# Mutating a minibinder against a Neodiprion hemolymph protein

The target was a hemolymph lipopolysaccharide-binding protein-like sequence from the sawfly Neodiprion, possibly one domain of the full protein.

Target sequence: MARFIFIASLCLSLELLQHRTNAHDDAPCLLRGEPVTERDDYTYFSGVGGYKFHHVNKTWFDARLVCEEEGGHLVIVNSADEAQAIISVFKRAKKIHGFRDVAFCGFHDLFREGEYLTIHRQSLEQAGYAIWNKREPNNFDNDQNCGGIHFRGTLHDLKCHSPLEFVCELPDAADYSL

Starting minibinder, 64 residues: MKKDLTAEEFFERLAKEEGVIPDISTSKKIKLLVKYAATSAKKEGYDVKEFKKELTEYLERKRQ

In silico complex, binder last:
Amino acid sequence: MARFIFIASLCLSLELLQHRTNAHDDAPCLLRGEPVTERDDYTYFSGVGGYKFHHVNKTWFDARLVCEEEGGHLVIVNSADEAQAIISVFKRAKKIHGFRDVAFCGFHDLFREGEYLTIHRQSLEQAGYAIWNKREPNNFDNDQNCGGIHFRGTLHDLKCHSPLEFVCELPDAADYSL
Amino acid sequence: MKKDLTAEEFFERLAKEEGVIPDISTSKKIKLLVKYAATSAKKEGYDVKEFKKELTEYLERKRQ
């Protein structure tokens, strides 16, 4: 019954040493202001966040899953500064991969037309950025219920099932395993 | 993983959390809502095919 306790006792001794190691680690790996992350394919903007433009066409629903699998979410624009960061990532992707004006981002009005919510269940105004492209939202064909962002940083209402490129956000890329 | 919510109960909880009354006025809107809800349900361990079927039947009947 208590035979594995010897193994546990050895582990506890290592845990005390490990506890000291963790406590005595001055966290010098964080002194450079770089996030502790395994996602080196994301671009980080100090004080704003980490972003990745996915040059692959997915429905909005599948794009949502991709971002969540990577430990983040479809991008939610919270400020003009964040919009500028996204614009720069978007423009770089266009230069490398060719022309596309819009990409999916993390808002929708799937539950009721005209009532836009982020994936985090905030209104666009609560999220902090509600600047639409001219003539948007237009809900063309009564089938544009998913959010997008134009490469100039304004919002679009897009067809959820039309495969499109998308932008993911890591809200805290220095985070632990997800 | 939370057991025991039917597809209907899961959707109604989700709609309550969104704080918005779902618009189910057309089959096309129902299909989109079902897809959205199924994406959320997959992460909670539901069988997506069964979930979609059950929720679609519920919402189509409710629409009538």

The site on the target combined a helix bearing Trp60, Phe61, Arg64, Leu65 and Glu68 with loop residues from His108 to Arg121, flanked by Asn142, Asp143 and His161. The binder approached it with its first two helices and their connecting loop.

Each candidate was made by mutating the best design so far and was compared with it. All structures and effects on binding came from computational prediction, and none was measured.

## Candidate 1: Asp23→Pro

Asp23→Pro, in the binder's loop, was predicted to be severely damaging. Asp23 had formed a backbone-to-backbone hydrogen bond with target Phe111 and rested against target Arg112, whereas the mutant could not be placed reliably. Proline lacks an amide hydrogen and restricts the backbone, so it probably disrupted this pairing.

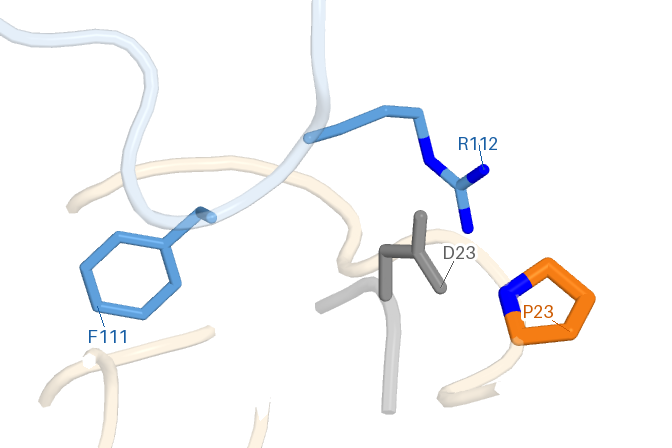
Asp23→Pro laid onto the earlier pose, with the old side chain gray, the new one orange and target Phe111 and Arg112 blue. Throughout, dashed lines are the polar contacts of just the one model drawn; the description keeps to bonds found in a majority of the models.

## Candidate 2: Tyr36→Ile

With Tyr36→Ile in helix 2, the design was expected to be a far weaker binder. The tyrosine had contacted target Trp60, His108, Leu110 and Phe111, and no dependable pose emerged without it. A shorter, branched side chain presumably could not span the target's helix and loop as the ring had.

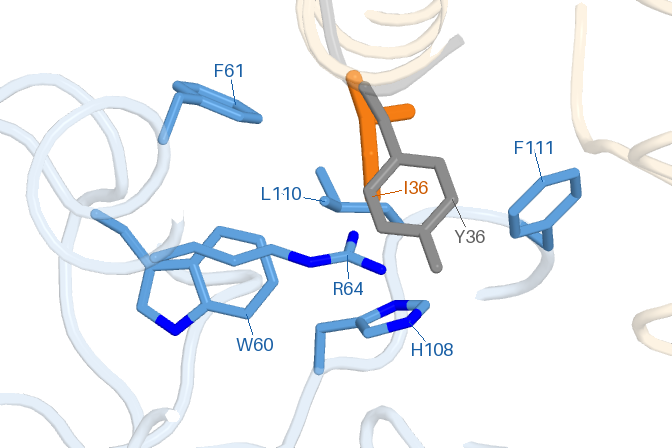
Tyr36→Ile among target Trp60, His108, Leu110 and Phe111.

## Candidate 3: Ile21→Gln

The loop mutation Ile21→Gln was predicted to be tolerated, without gain, and was not kept. Both residues hydrogen-bonded to target Arg112 through their backbone, which likely made the side chain unimportant.

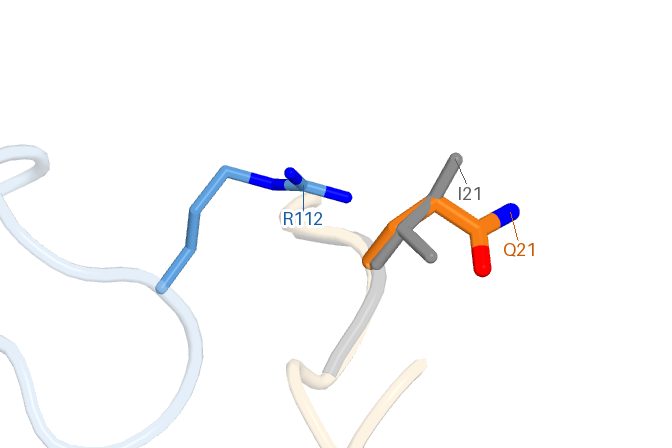
Ile21→Gln beside target Arg112.

## Candidate 4: Lys29→Arg, Lys35→Trp and Tyr36→Phe

Together, Lys29→Arg, Lys35→Trp and Tyr36→Phe in helix 2 were expected to enhance affinity, and this became the best design so far. Lys29 had only grazed target Asn142, but Arg29 hydrogen-bonded to the backbone of target Asp109 and Leu110 and formed a salt bridge with Glu113. Trp35 offered a broader surface to the lysine's partners, target Phe61 and His161. Phe36 kept the tyrosine's contacts and added target Arg64.

Elsewhere, binder Lys28 gained a hydrogen bond to the backbone of target Asn142 and binder Lys42 reached target Leu65, while binder Ala15, Val20 and Leu32 lost some packing. No single mutation could be credited.

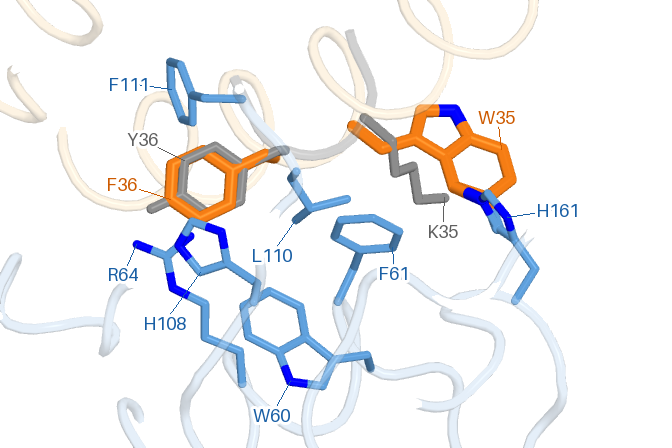
Tyr36→Phe and Lys35→Trp with target Trp60, Phe61, Arg64, Phe111 and His161.

## Candidate 5: Ile21→Val

Ile21→Val left predicted affinity about the same and was not adopted. The backbone hydrogen bond to target Arg112 persisted, as it had with glutamine.

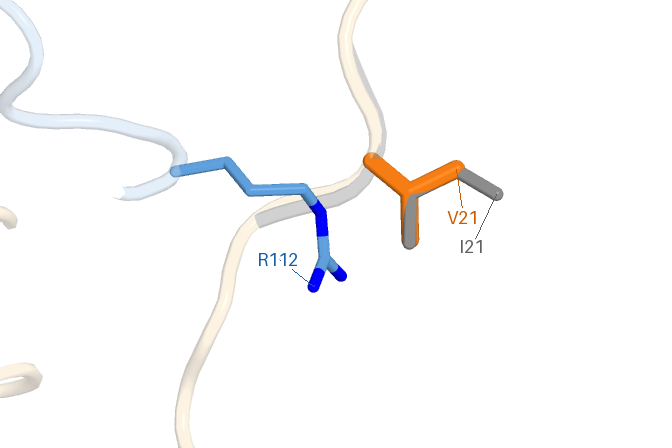
Ile21→Val next to target Arg112.

## Candidate 6: Leu14→Val

In helix 1, Leu14→Val was predicted to be neutral, so leucine stayed. The shorter valine scarcely reached target Phe111, against which leucine had packed. Other binder residues around that ring may have made the loss affordable.

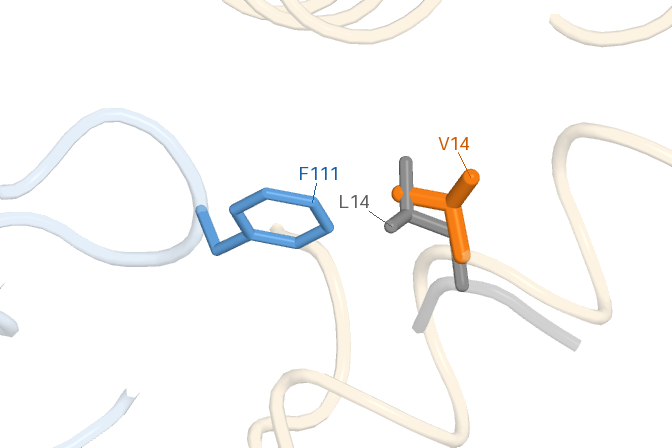
Leu14→Val near target Phe111.

## Candidate 7: Arg29→Leu

The calculation strongly disfavored Arg29→Leu. Arginine had engaged target Glu113 and the backbone of Asp109 and Leu110, while the leucine variant had no convincing bound arrangement. A nonpolar side chain seemed ill suited to this polar stretch of the target.

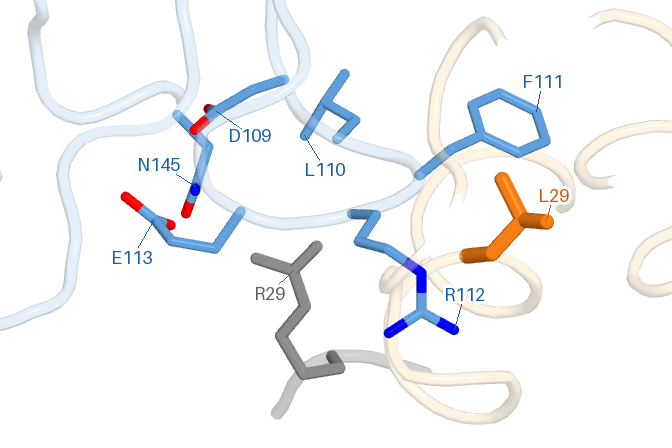
Arg29→Leu laid onto the earlier pose, with target Asp109, Leu110 and Glu113.

## Candidate 8: Thr39→Gln

Thr39→Gln, in helix 2, was expected to reduce affinity sharply. Threonine had sat against target Arg64 and Leu65, and the mutant's placement was uncertain. The longer glutamine may not have fitted between the two helices.

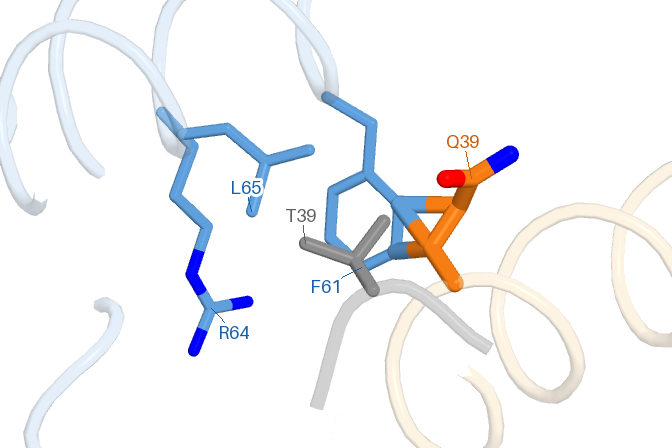
Thr39→Gln facing target Phe61, Arg64 and Leu65.

## Candidate 9: Trp35→Met, Phe36→Tyr and Lys62→Leu

The combination of Trp35→Met, Phe36→Tyr and Lys62→Leu was predicted to bind about equally well and was set aside. Met35 still lay against target Phe61 and His161, and Tyr36 retained all the phenylalanine's partners. Binder position 62, in helix 3, made no lasting contact either way. This hinted that neither tryptophan nor removal of the hydroxyl had been essential in candidate 4.

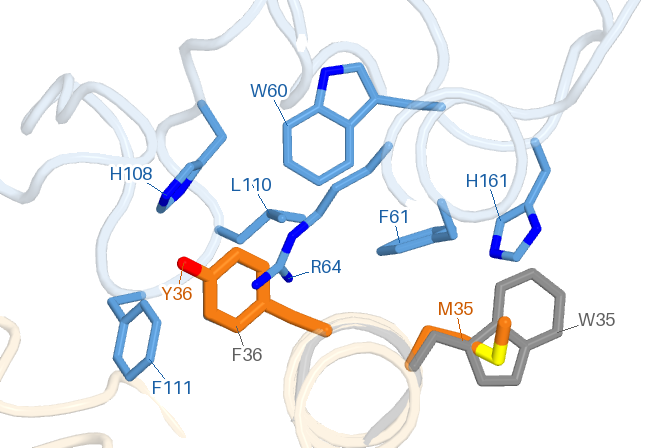
Phe36→Tyr and Trp35→Met with target Trp60, Phe61, Phe111 and His161.

## Candidate 10: Lys42→Glu

The charge reversal Lys42→Glu in helix 2 was predicted to be tolerated, but offered no advantage and was dropped. Packing against target Leu65 nearly vanished, suggesting that it contributed little.

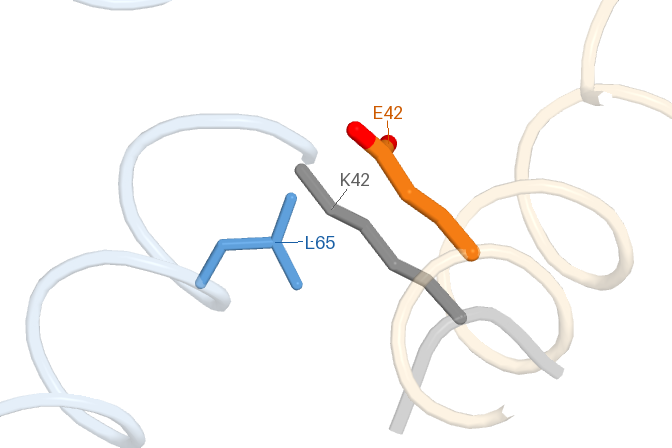
Lys42→Glu beside target Leu65.

## Candidate 11: Phe11→Tyr, Pro22→Val and Lys28→Val

A candidate carrying Phe11→Tyr, Pro22→Val and Lys28→Val was predicted to bind far worse. In helix 1, Tyr11 lost the phenylalanine's contact with target Phe111, although Val22 in the loop still touched that ring. In helix 2, Val28 gave up the lysine's hydrogen bond to target Asn142 and its packing and salt bridge with Asp143. Binder Glu17 and Asp23 also lost packing against target Arg121 and Arg112, respectively. Losses at both positions 11 and 28 were plausible causes, but the mutations were not separated.

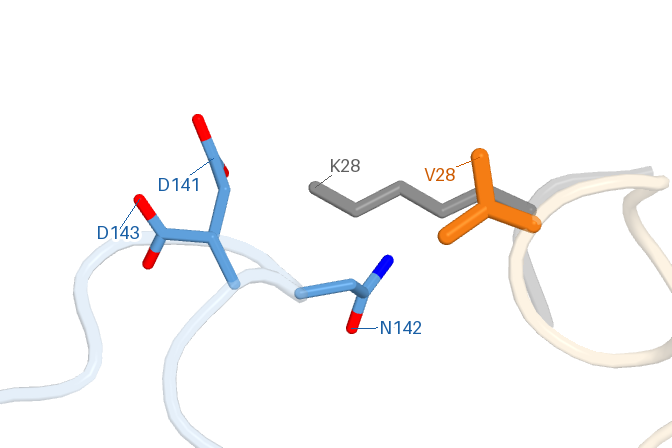
Lys28→Val near target Asp141, Asn142 and Asp143.

## Candidate 12: Lys43→Leu

Lys43→Leu, in helix 2, was predicted to be advantageous and was carried forward. Lysine had formed a salt bridge with target Glu68, but also held its positive charge close to target Arg64. Leucine packed against target Leu65 and Glu68. Relief of repulsion and added hydrophobic contact apparently outweighed losing both that bridge and the one between binder Arg29 and target Glu113.

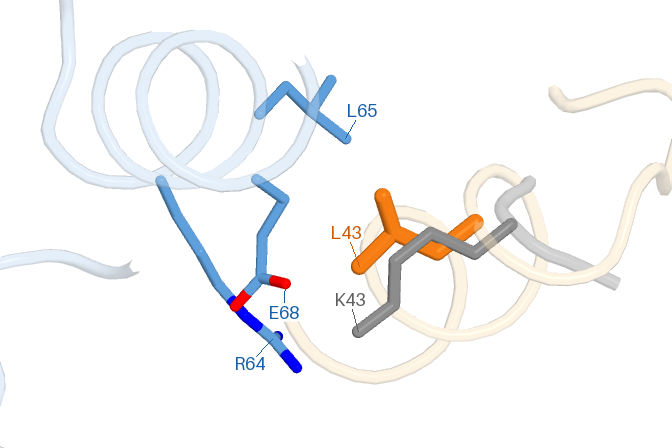
Lys43→Leu with target Arg64, Leu65 and Glu68.

## Candidate 13: Leu32→Asn

The calculation favored Leu32→Asn in helix 2, making this the best design so far. Asparagine preserved the packing against target Leu110 and added a hydrogen bond to target His161, which may explain the gain. Binder Arg29 recovered its salt bridge and binder Lys31 reached target His161, while binder Lys28 lost its bridge to target Asp143.

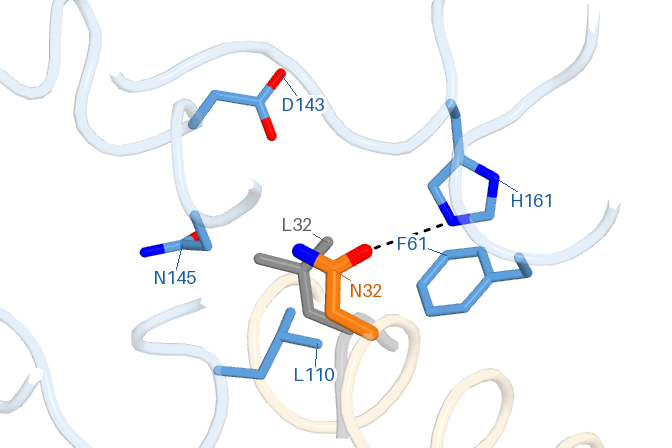
Leu32→Asn among target Phe61, Leu110 and His161.

## Candidate 14: Glu17→Lys

Glu17→Lys, in helix 1, was expected to leave affinity essentially unchanged and was not retained. Glutamate had formed a salt bridge with target Arg121, which lysine hardly touched. That ion pair appeared dispensable, perhaps because water competed for it.

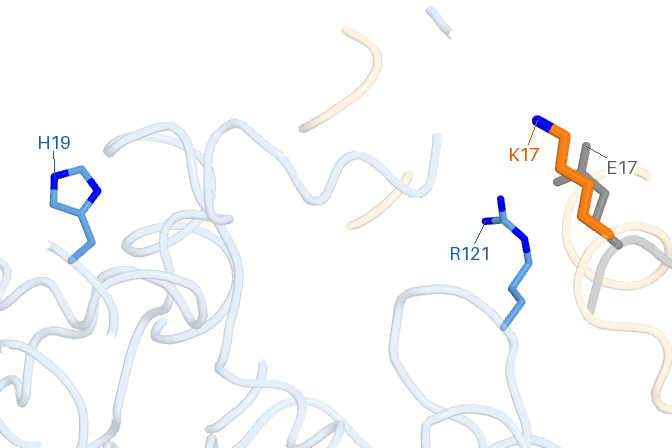
Glu17→Lys with target His19 and Arg121.

## Candidate 15: Arg29→Leu

Arg29→Leu, now alongside binder Asn32 and Leu43, was expected to give a weaker binder. Leucine made no persistent target contact, forfeiting the hydrogen bonds to target Asp109 and Leu110 and the bridge to Glu113. The penalty was smaller than in candidate 7, possibly because the rest of the interface now compensated.

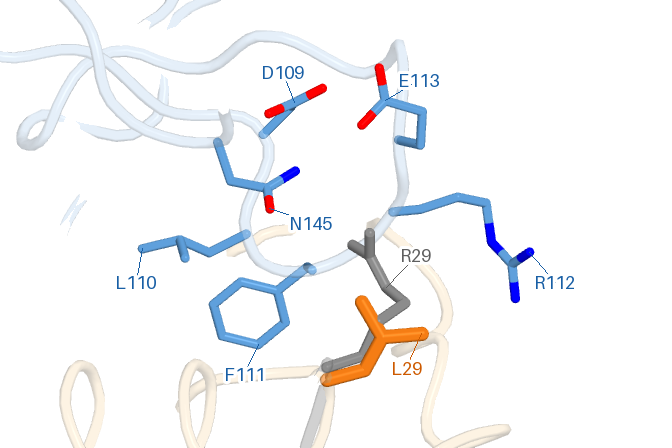
Arg29→Leu beside target Asp109, Leu110 and Glu113.

## Candidate 16: Glu17→Asp

Glu17→Asp was predicted to make little difference, and glutamate remained. The shorter acid touched target Arg121 without forming the salt bridge, again suggesting that the pairing was optional.

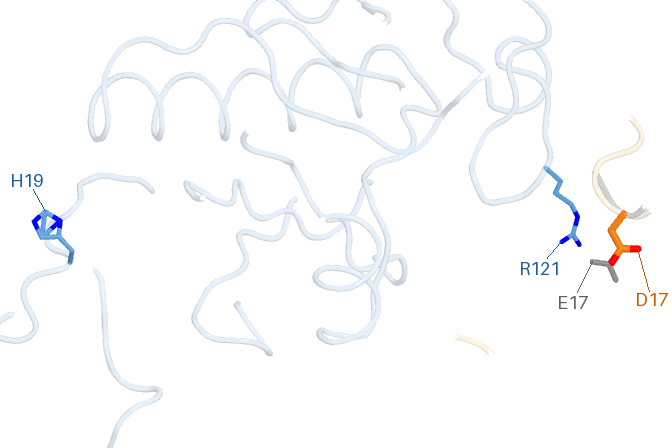
Glu17→Asp near target His19 and Arg121.

## Candidate 17: Arg29→Gln

With Arg29→Gln, the design was predicted to bind about as well, and arginine was kept. Glutamine only brushed target Leu110, losing the arginine's hydrogen bonds and salt bridge. Binder Val20 gained contacts with target Glu115 and Leu117, while binder Lys31 left target His161. Since leucine had lost the same bonds, those alone could not explain its penalty. Polarity at this position may have mattered more.

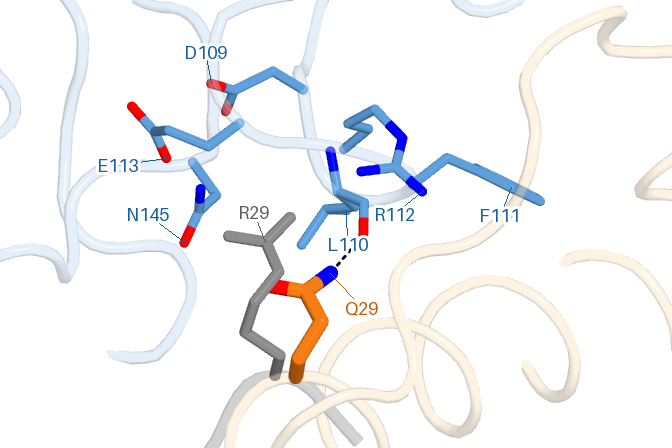
Arg29→Gln beside target Asp109, Leu110 and Glu113.

## Candidate 18: Glu18→Lys

Glu18→Lys, in helix 1, was predicted to be damaging. Lysine still contacted target Phe111 and Arg121 but no longer Leu117, and binder Glu17 lost its packing against target Arg121. A positive charge beside that arginine was probably unfavorable.

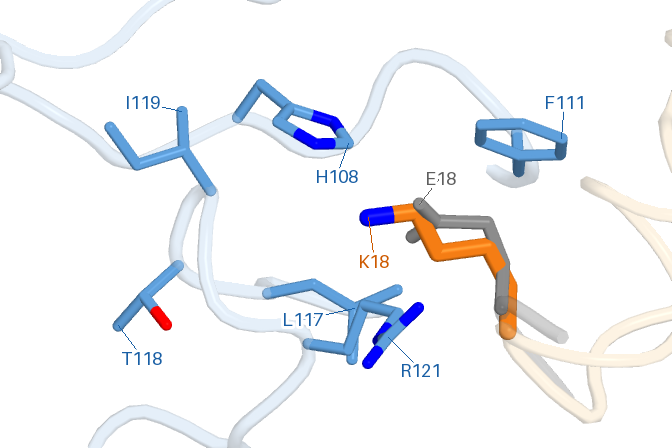
Glu18→Lys with target Phe111, Leu117 and Arg121.

## The final design

Candidate 13 was the best overall, carrying Lys29→Arg, Leu32→Asn, Lys35→Trp, Tyr36→Phe and Lys43→Leu. It was predicted to bind far better than the start, with a confidently modelled interface.

Final sequence: MKKDLTAEEFFERLAKEEGVIPDISTSKRIKNLVWFAATSAKLEGYDVKEFKKELTEYLERKRQ

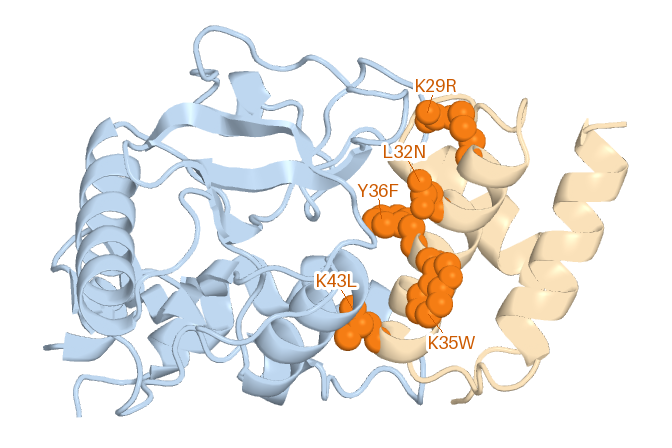
The whole final complex, with the target pale blue, the binder pale orange and side chains that differ from the start as orange spheres.

## What this target wants from a binder

The predictions favored a hydrophobic center around target Leu110 and Phe111, supplied by binder Phe11, Leu14, Pro22, Leu33 and an aromatic residue at position 36, either phenylalanine or tyrosine. Beside it, the binder's backbone at positions 21 and 23 hydrogen-bonded to the target loop.

Along binder helix 2, they favored a long polar residue at 29 (arginine or glutamine), asparagine at 32 to reach target His161, compact threonine at 39, and uncharged leucine at 43 near target Arg64. Tryptophan and methionine both appeared suitable at 35. Binder positions 14, 17, 21 and 42 tolerated the substitutions tried.

The binder changes to avoid, by these calculations, were proline at 23, isoleucine at 36, glutamine at 39, leucine at 29, lysine at 18, and the combination of Phe11→Tyr, Pro22→Val and Lys28→Val.